Binder Design Against a GerMN Domain-Containing Protein

The target is a GerMN domain-containing protein from Cohnella cholangitidis, and the binder is an 82-residue minibinder.

Target sequence: MGCCQGALEQLILGPQNSKDLHAVLTSDMKIEKLTPLADTVNVSLKHSDWEPKALVPAEMMEALVLTLTEATGLPQVRVVMNGDDSFLDSEQRSYDRPVTRPAYVNTLSR

Starting binder sequence: SIIFAITGVDSLEEALELVEEALKEALPDDEEIREEILEITREFLEEIMKSGPPYIVMFMFRFRGKDGKKRSLTLFMAFKSS

The predicted pose of the binder on its target:
Amino acid sequence: MGCCQGALEQLILGPQNSKDLHAVLTSDMKIEKLTPLADTVNVSLKHSDWEPKALVPAEMMEALVLTLTEATGLPQVRVVMNGDDSFLDSEQRSYDRPVTRPAYVNTLSR
Amino acid sequence: SIIFAITGVDSLEEALELVEEALKEALPDDEEIREEILEITREFLEEIMKSGPPYIVMFMFRFRGKDGKKRSLTLFMAFKSS
Repeated sequence: MGCCQGALEQLILGPQNSKDLHAVLTSDMKIEKLTPLADTVNVSLKHSDWEPKALVPAEMMEALVLTLTEATGLPQVRVVMNGDDSFLDSEQRSYDRPVTRPAYVNTLSR
Repeated sequence: SIIFAITGVDSLEEALELVEEALKEALPDDEEIREEILEITREFLEEIMKSGPPYIVMFMFRFRGKDGKKRSLTLFMAFKSS
């Protein structure tokens, strides 16, 4: 479970742009606090590049939820981002409650 | 957008095998784009792994398919902890 902090701190982005390919997201997120409680991992994050009132990219939130549920084995994640416990993503989804792994993510594993 | 989570891998080559599988599923008709994404992914992973193990890597691509439509692909890769 200590791997969650290392995993998010090592969340590495972003390929070089090609003619028609672009890296759309860079992330420099650090876990400030991580507390498993019942079926939910509660995490407080600092994101140094997140500007006030900017919507968090939905793809980033999907990646975060995937990371934390995979790393902890817990089914739900509650996220506080830069002190904001009710922020919105770019799809207007609110993170004021625990969230589960989205069903539409295609998982491939060994 | 299309999101693939590639998990349970413990080496670069295992990850790339699953990335290629994901690309063929997501982009069956765009071989040139698939090869470019795969090459970029390999190059970045090789460079990252020189500096220490990546635990989780996320690549997000936006591109234009052969049909002219803009598309988005996210590759999320979680490596096994040793």

Every structure here is predicted, and every change in binding comes from a computational model that scores those predicted interfaces; nothing is measured.

Problem 1. The starting design is the first reference. With the binder mutation F4->S, is binding to the target tightened or loosened?

Solution. Loosened, by the model's reckoning, so the reference stays as it is. F4 lies on the binder's first strand, where its ring rests against N106 and L108 of the target. The candidate's interface is not modelled with confidence, so its new contacts are unknown. A likely reason for the loss is that serine, small and polar, cannot replace the greasy surface of phenylalanine.

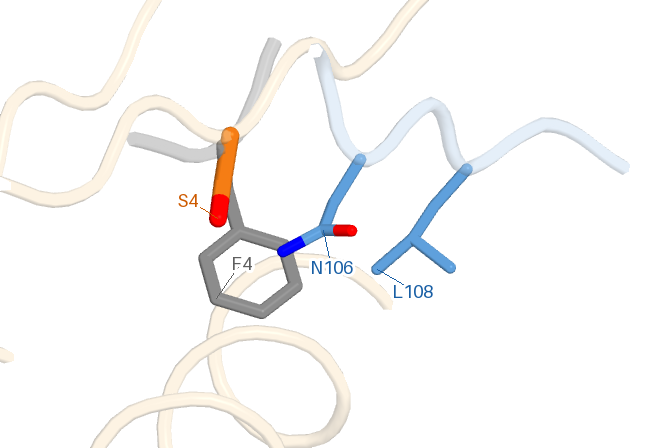
Close-up of F4->S, with the old side chain in gray, the new one in orange and the target's N106 and L108 in blue. Only one of the repeated predictions is pictured each time, with dashes for its possible hydrogen bonds; the text goes by what most predictions agree on, which may be fewer bonds.

Problem 2. Is the T7->S/V9->D variant worse at binding the target than the reference?

Solution. Yes, it is predicted to be worse, and the starting design remains the reference. T7, on the first strand, pairs backbone to backbone with the target's L108 and R110. V9, in the loop that follows, only grazes R110. The contacts do not explain this result: serine could in principle keep the backbone pairing, and aspartate brings a charge opposite to that of R110. The candidate's own interface is too uncertain to settle the matter.

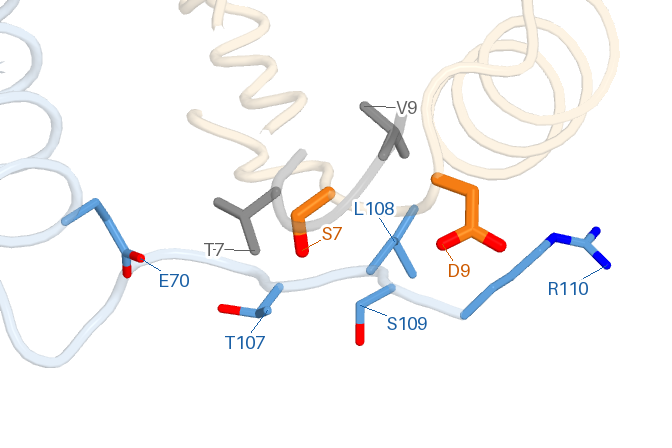
Close-up of T7->S and V9->D, with the target's E70, T107, L108, S109 and R110.

Problem 3. In a hypothetical where the reference acquires F4->K/I48->F, which direction would binding move?

Solution. Downward, most likely, according to the prediction; neither mutation is kept. F4 covers the target's N106 and L108 from the first strand, while I48, on the second helix, touches I12. Lysine puts a positive charge where an aromatic ring sits against L108, which is plausibly unfavorable. The larger ring at position 48 may also matter, and the pair cannot be separated here. The new contacts are not reliably modelled.

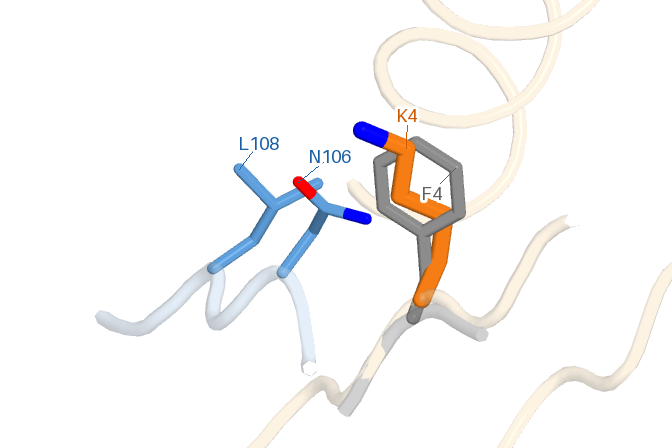
Close-up of F4->K, the variant laid onto the earlier design's pose, with the target's N106 and L108.

Problem 4. Would the E36->L/Y55->E variant outcompete the reference for the target?

Solution. No, plausibly it would lose, as the model sees it, and the reference is unchanged. E36, on the second helix, hydrogen-bonds to the target's S18 and also lies against L21. Y55, in a loop, has only slight contact with A7 and Q10. Leucine's side chain cannot form a hydrogen bond, so losing the link to S18 may be part of the cost. How much Y55->E contributes is unknown, since the candidate has no dependable interface to inspect.

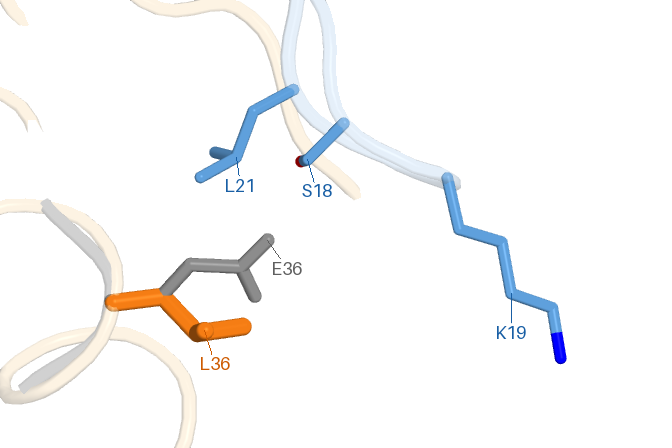
Close-up of E36->L, the variant laid onto the earlier design's pose, with the target's S18, K19 and L21.

Problem 5. Relative to the reference, is the T7->R/I40->Y variant a tighter or a looser binder of the target?

Solution. Looser, by prediction, so the starting design is still the reference. T7 contributes backbone hydrogen bonds to the target's L108 and R110, and I40, on the second helix, sits against P15. Both mutations install much larger side chains, which may not fit where the smaller ones do. That is only a guess, because the new interface is not confidently placed and the two mutations arrive together.

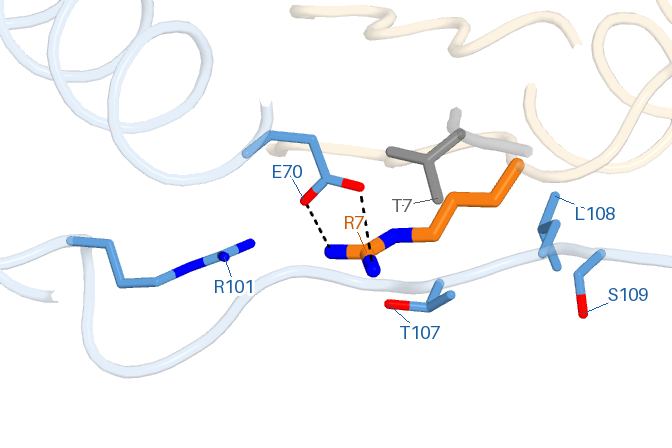
Close-up of T7->R, with the target's E70, R101, T107, L108 and S109.

Problem 6. What happens to affinity for the target when P54->V/M58->A is introduced into the binder?

Solution. Predicted affinity rises, and the candidate carrying both mutations becomes the reference. M58, on the second strand, touches the target's L11, L25 and A63 and pairs through its backbone with I12. A58 makes only light contact with L11, P15 and V24. P54, in the loop before the strand, has no steady contact, and V54 merely brushes Q10. Elsewhere, E14 now reaches R110 and I40 moves from P15 to L21, while E36 and I37 lose their contact with L21 and E36 sits near D20, which carries the same charge. The contact list does not explain the gain; perhaps the smaller alanine relieves crowding.

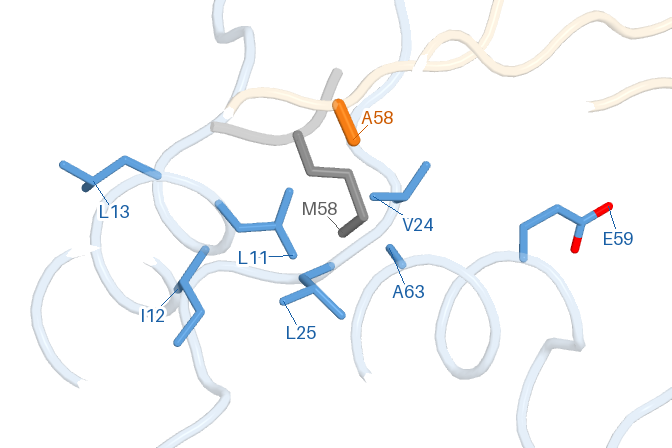
Close-up of M58->A, with the target's L11, I12, L13, V24, L25, E59 and A63.

Problem 7. With F44->L/F61->Y, is binding to the target tightened or loosened?

Solution. Loosened, and by a wide margin in the prediction; the reference keeps both phenylalanines. F44, on the second helix, covers the target's G14, P15 and L21. F61, on the second strand, also leans on L21. Leucine is shorter than phenylalanine and may reach less of this loop. The tyrosine at position 61 could share the blame, and without a trustworthy model of the new interface the two effects stay entangled.

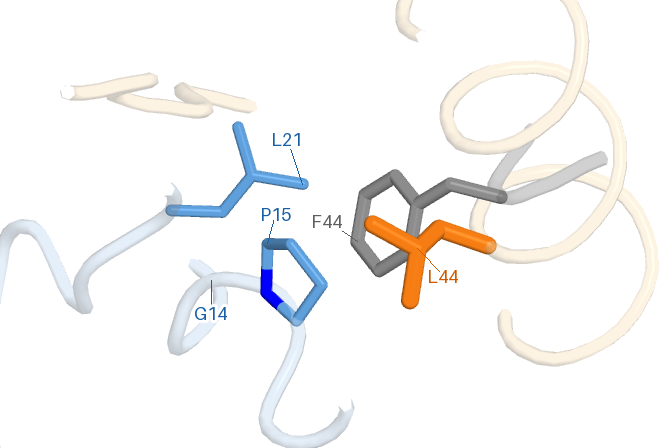
Close-up of F44->L, with the target's G14, P15 and L21.

Problem 8. Is the V9->A/E31->P/I56->L/F76->M variant worse at binding the target than the reference?

Solution. Yes, it is worse by prediction, and none of the four mutations is carried forward. V9 grazes the target's R110, and E31, on the second helix, has no steady contact. I56, on the second strand, touches A7, T67 and E70 and has a backbone hydrogen bond to Q10. F76, on the third strand, rests on L66 and T67. Proline tends to disrupt helices, so E31->P is a plausible culprit despite its distance from the interface. Nothing here isolates it, and the new contacts are unresolved.

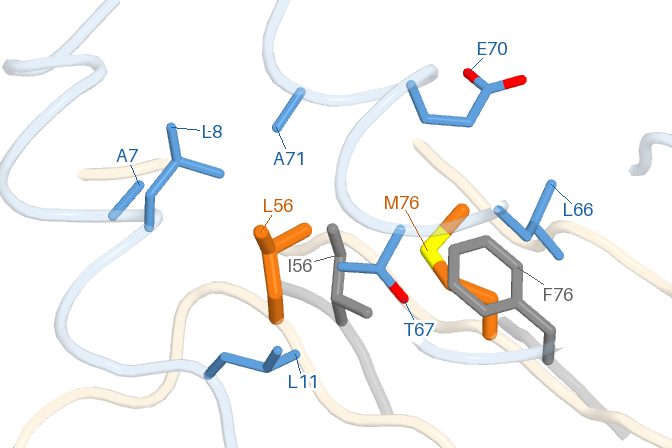
Close-up of I56->L and F76->M, with the target's A7, L8, L11, L66, T67, E70 and A71.

Problem 9. In a hypothetical where the reference acquires I6->M/T7->N, which direction would binding move?

Solution. Downward, most likely, in the model's view, so the reference does not change. Both residues are on the first strand. I6 has only marginal contact with the target's L108, and M6 gains a firmer one. T7 pairs through its backbone with L108 and R110, whereas N7 keeps the pairing with L108 alone. The lost hydrogen bonding to R110 probably outweighs the extra contact from methionine, though the mutations are not tested apart.

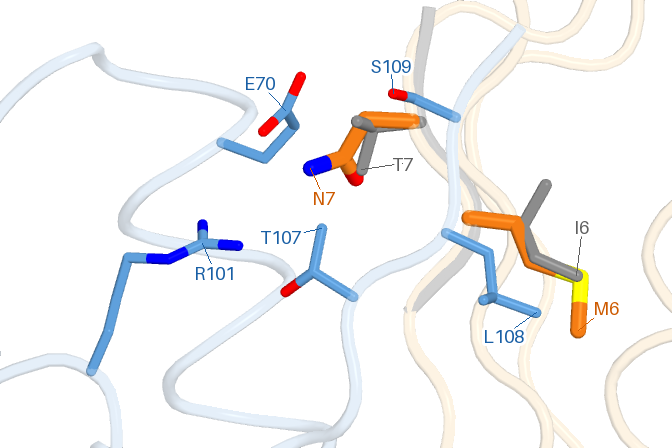
Close-up of T7->N and I6->M, with the target's E70, R101, T107, L108 and S109.

Problem 10. Would the F44->Y/I56->V variant outcompete the reference for the target?

Solution. Yes, plausibly it would, by prediction, and it becomes the new reference. Y44 still lies against the target's P15 and L21, and its side chain adds a hydrogen bond to the backbone of G14. V56 keeps its contact with A7 and T67 and its backbone hydrogen bond to Q10, but gives up E70. Around them, A5 gains L66, Y55 gains A7, F61 trades L21 for D20, and E14 lets go of R110. The hydrogen bond from tyrosine may well help, though the valine's share is not isolated.

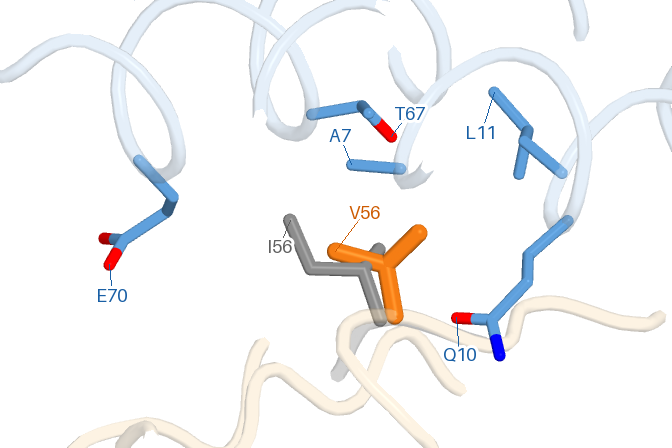
Close-up of I56->V, with the target's A7, Q10, L11, T67 and E70.

Problem 11. Relative to the reference, is the E25->Q/Y44->R/V56->L/R62->A variant a tighter or a looser binder of the target?

Solution. Tighter, the prediction says, and all four mutations enter the reference. The binder's pose shifts. R44 gives up the contact with the target's P15 and L21, but its side chain hydrogen-bonds to Q10 and to the backbone of G14. L56 leaves A7, T67 and the hydrogen bond to Q10 for contact with A71. A62, on the second strand, pairs through its backbone with H22 and touches H22 and V24, where R62 touched H22 alone. Q25, on the first helix, just brushes L108. Beyond these sites, I33 and E36 gain L21, and I3 exchanges E62 and Y104 for P102, while A5 loses L66. Arginine's hydrogen bonds are a reasonable partial explanation, but no single mutation can take the credit.

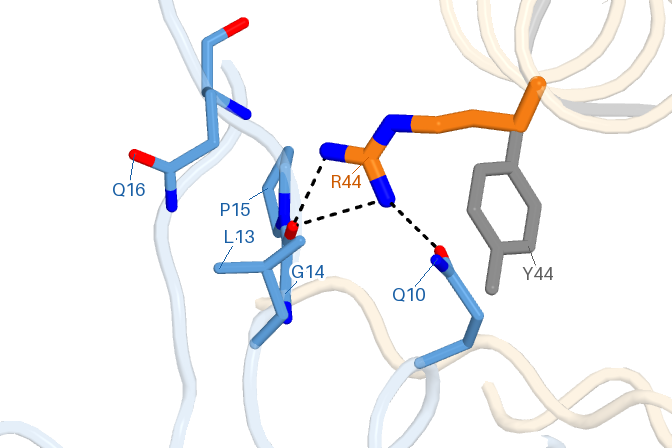
Close-up of Y44->R, the old binder laid onto the new pose, with the target's Q10, L13, G14, P15 and Q16.

Problem 12. What happens to affinity for the target when M60->S is introduced into the binder?

Solution. Predicted affinity falls, and far, so the reference keeps M60. This methionine, on the second strand, touches the target's L11, V24 and E59 as well as the target's own M60. Serine is too short and too polar to fill the same greasy space, which likely accounts for the loss. The mutation is made alone, so the drop belongs to it, even though its new contacts cannot be read with confidence.

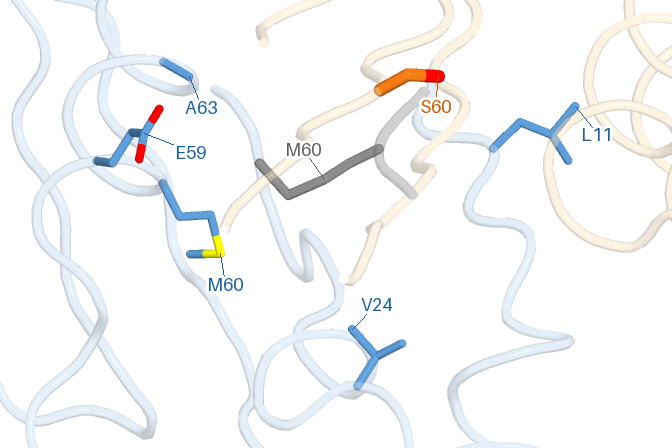
Close-up of M60->S, with the target's L11, V24, E59, M60 and A63.

Problem 13. With F76->M, is binding to the target tightened or loosened?

Solution. Tightened, by the look of the prediction, and M76 joins the reference. F76, on the third strand, lies against the target's L66, T67 and E70; M76 keeps L66 and E70 and leaves T67. Nearby, the binder's L56 gains contact with A7 and E70. Methionine is slimmer than phenylalanine, which may give L56 more room. Here the mutation stands alone, so the gain is its own in this background, although it also appears in the losing set of Problem 8.

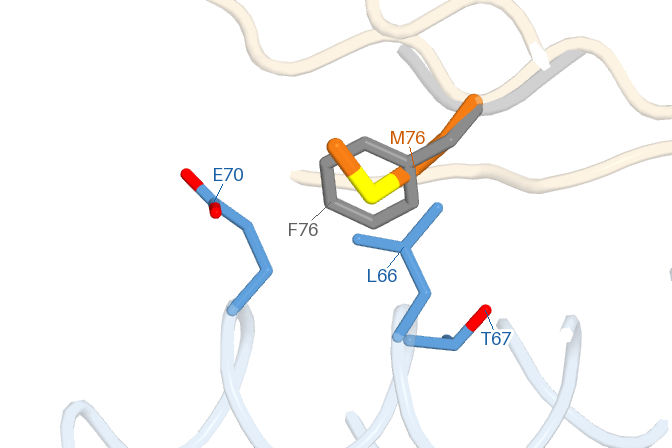
Close-up of F76->M, with the target's L66, T67 and E70.

Problem 14. Is the E36->W/R44->A variant worse at binding the target than the reference?

Solution. Yes, it is far worse by prediction, and the reference stands. Both residues are on the second helix. E36 hydrogen-bonds to the target's S18 and touches L21, despite sitting near the like-charged D20. R44 hydrogen-bonds to Q10 and to the backbone of G14. Alanine's side chain can form neither of those bonds, a probable part of the damage. The tryptophan's share is unknown, as the candidate lacks a reliable interface.

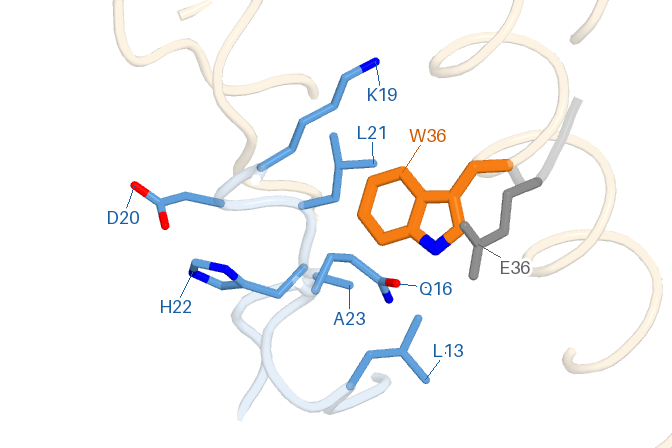
Close-up of E36->W, with the target's L13, Q16, K19, D20, L21, H22 and A23.

Problem 15. In a hypothetical where the reference acquires F4->L/S72->D, which direction would binding move?

Solution. Downward, most likely, and a long way by prediction; the reference is retained. F4 still covers the target's N106 and L108 from the first strand, and S72, on the third strand, lightly touches V24 and E59. Leucine remains greasy but is smaller and has no aromatic ring, so it may cover N106 and L108 less fully. Aspartate at position 72 is a second suspect, and the uncertain new interface does not decide between them.

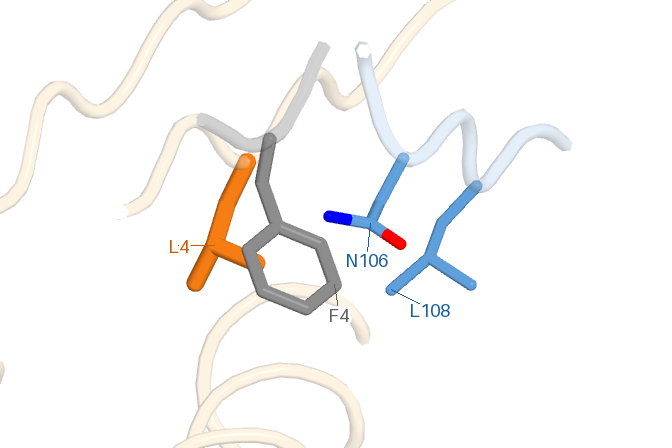
Close-up of F4->L, the variant laid onto the earlier design's pose, with the target's N106 and L108.

Problem 16. Would the F63->Y variant outcompete the reference for the target?

Solution. Plausibly not; the two look evenly matched in the prediction, and the reference keeps F63. This residue, on the second strand, sits against the target's L21. Y63 has only light contact with L21 and D20. Tyrosine keeps the aromatic ring and adds a hydroxyl, which may be why so little changes.

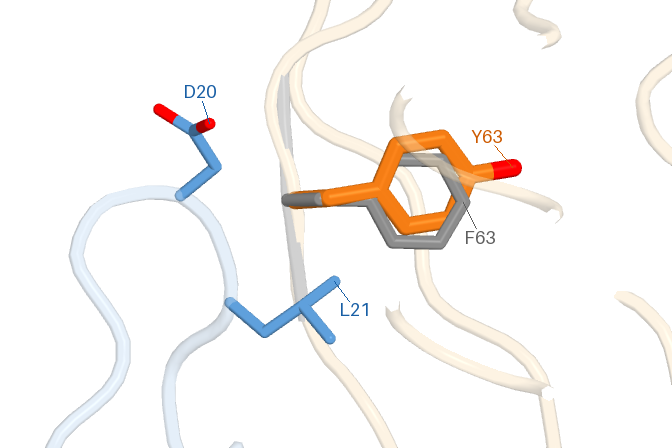
Close-up of F63->Y, with the target's D20 and L21.

Problem 17. Relative to the reference, is the I6->D/M60->H variant a tighter or a looser binder of the target?

Solution. Looser, and by a large predicted margin, so neither mutation is kept. H60 still touches the target's E59 and M60 but loses V24. D6 makes slight contact with L108 and R110, where I6 had only L108. The pose shifts, and the first strand suffers: F4 loses its contact with L108, and A5 and T7 lose their backbone hydrogen bonds with it. That weakened strand pairing probably explains much of the fall, but which mutation causes it is unclear.

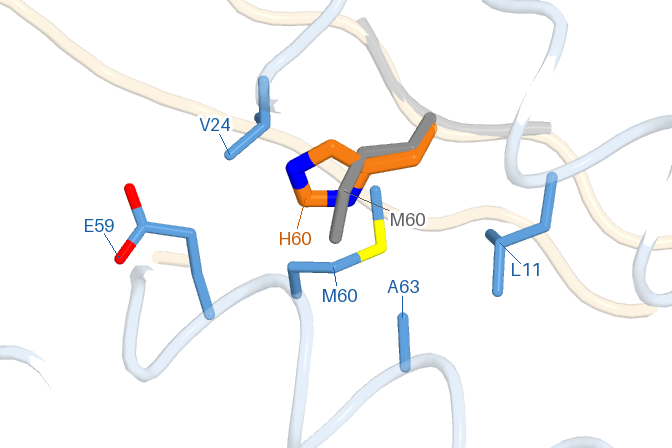
Close-up of M60->H, with the target's L11, V24, E59, M60 and A63.

Problem 18. What happens to affinity for the target when I3->N/E17->Y/I33->V/F63->S is introduced into the binder?

Solution. Predicted affinity falls sharply, and the reference is unchanged. N3 keeps its backbone hydrogen bonds to the target's N106 and its contact with V105, but swaps P102 for L66. E17, on the first helix, forms a salt bridge with R110; Y17 has no steady contact. V33 and S63 touch L21 only weakly. Elsewhere, S1 gains a hydrogen bond to E62, R44 gains L13 and M60 gains L11, while T7 loses its pairing with R110, R44 its bond to Q10 and L56 its contact with E70. Tyrosine cannot replace glutamate's negative charge, so the lost salt bridge is a likely contributor, one among four changes.

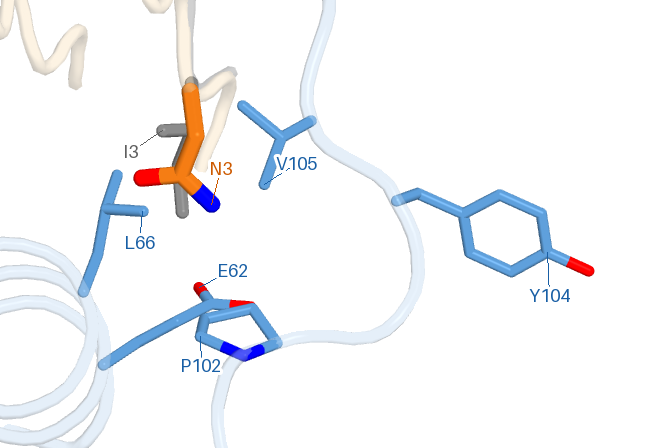
Close-up of I3->N, with the target's E62, L66, P102, Y104 and V105.

The overall best is the candidate from Problem 13, predicted to bind far better than the starting design. It differs from the start by E25->Q, F44->R, P54->V, I56->L, M58->A, R62->A and F76->M.

Final binder sequence: SIIFAITGVDSLEEALELVEEALKQALPDDEEIREEILEITRERLEEIMKSGPVYLVAFMFAFRGKDGKKRSLTLMMAFKSS

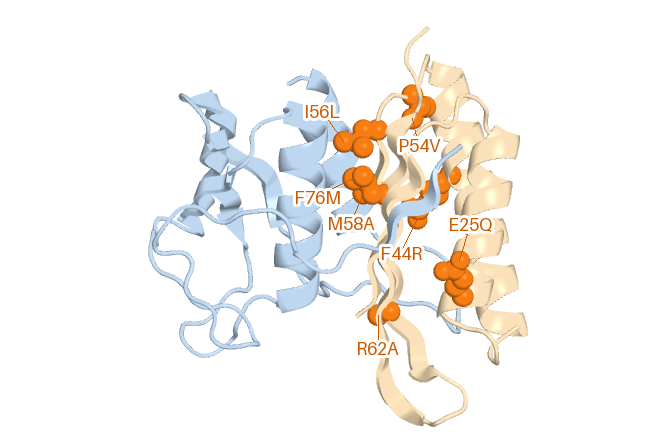
The whole final complex, with the target in pale blue, the binder in pale orange and the side chains that differ from the start shown as orange spheres.

What does this target want from a binder? The predictions favor a first strand that pairs through its backbone with the target's N106, L108 and R110. On that strand, position 4 calls for phenylalanine: serine alone loses, and lysine and leucine lose in company. Threonine at position 7 is also best left alone, since every set that changes it loses, though always alongside another mutation. Glutamate at position 17 suits the positive charge of R110.

Around the target's loop from G14 to L21, position 44 favors a long side chain that can hydrogen-bond. Tyrosine and then arginine appear in winning sets, while leucine and alanine appear in losing ones. Glutamate at position 36 looks worth keeping for its bond to S18, and position 63 accepts either phenylalanine or tyrosine against L21.

On the second strand, position 60 needs methionine's greasy length; serine alone is costly, and histidine loses in company. Alanine at positions 58 and 62 belongs to winning sets, so small side chains seem welcome there. Position 56 takes a mid-sized greasy residue, with leucine in the final design. On the third strand, methionine at position 76 is favored over phenylalanine in the later background.

The things to avoid, as far as these predictions go, are polar or charged replacements at positions 4 and 60, short side chains at position 44, and changes that disturb the first strand's pairing.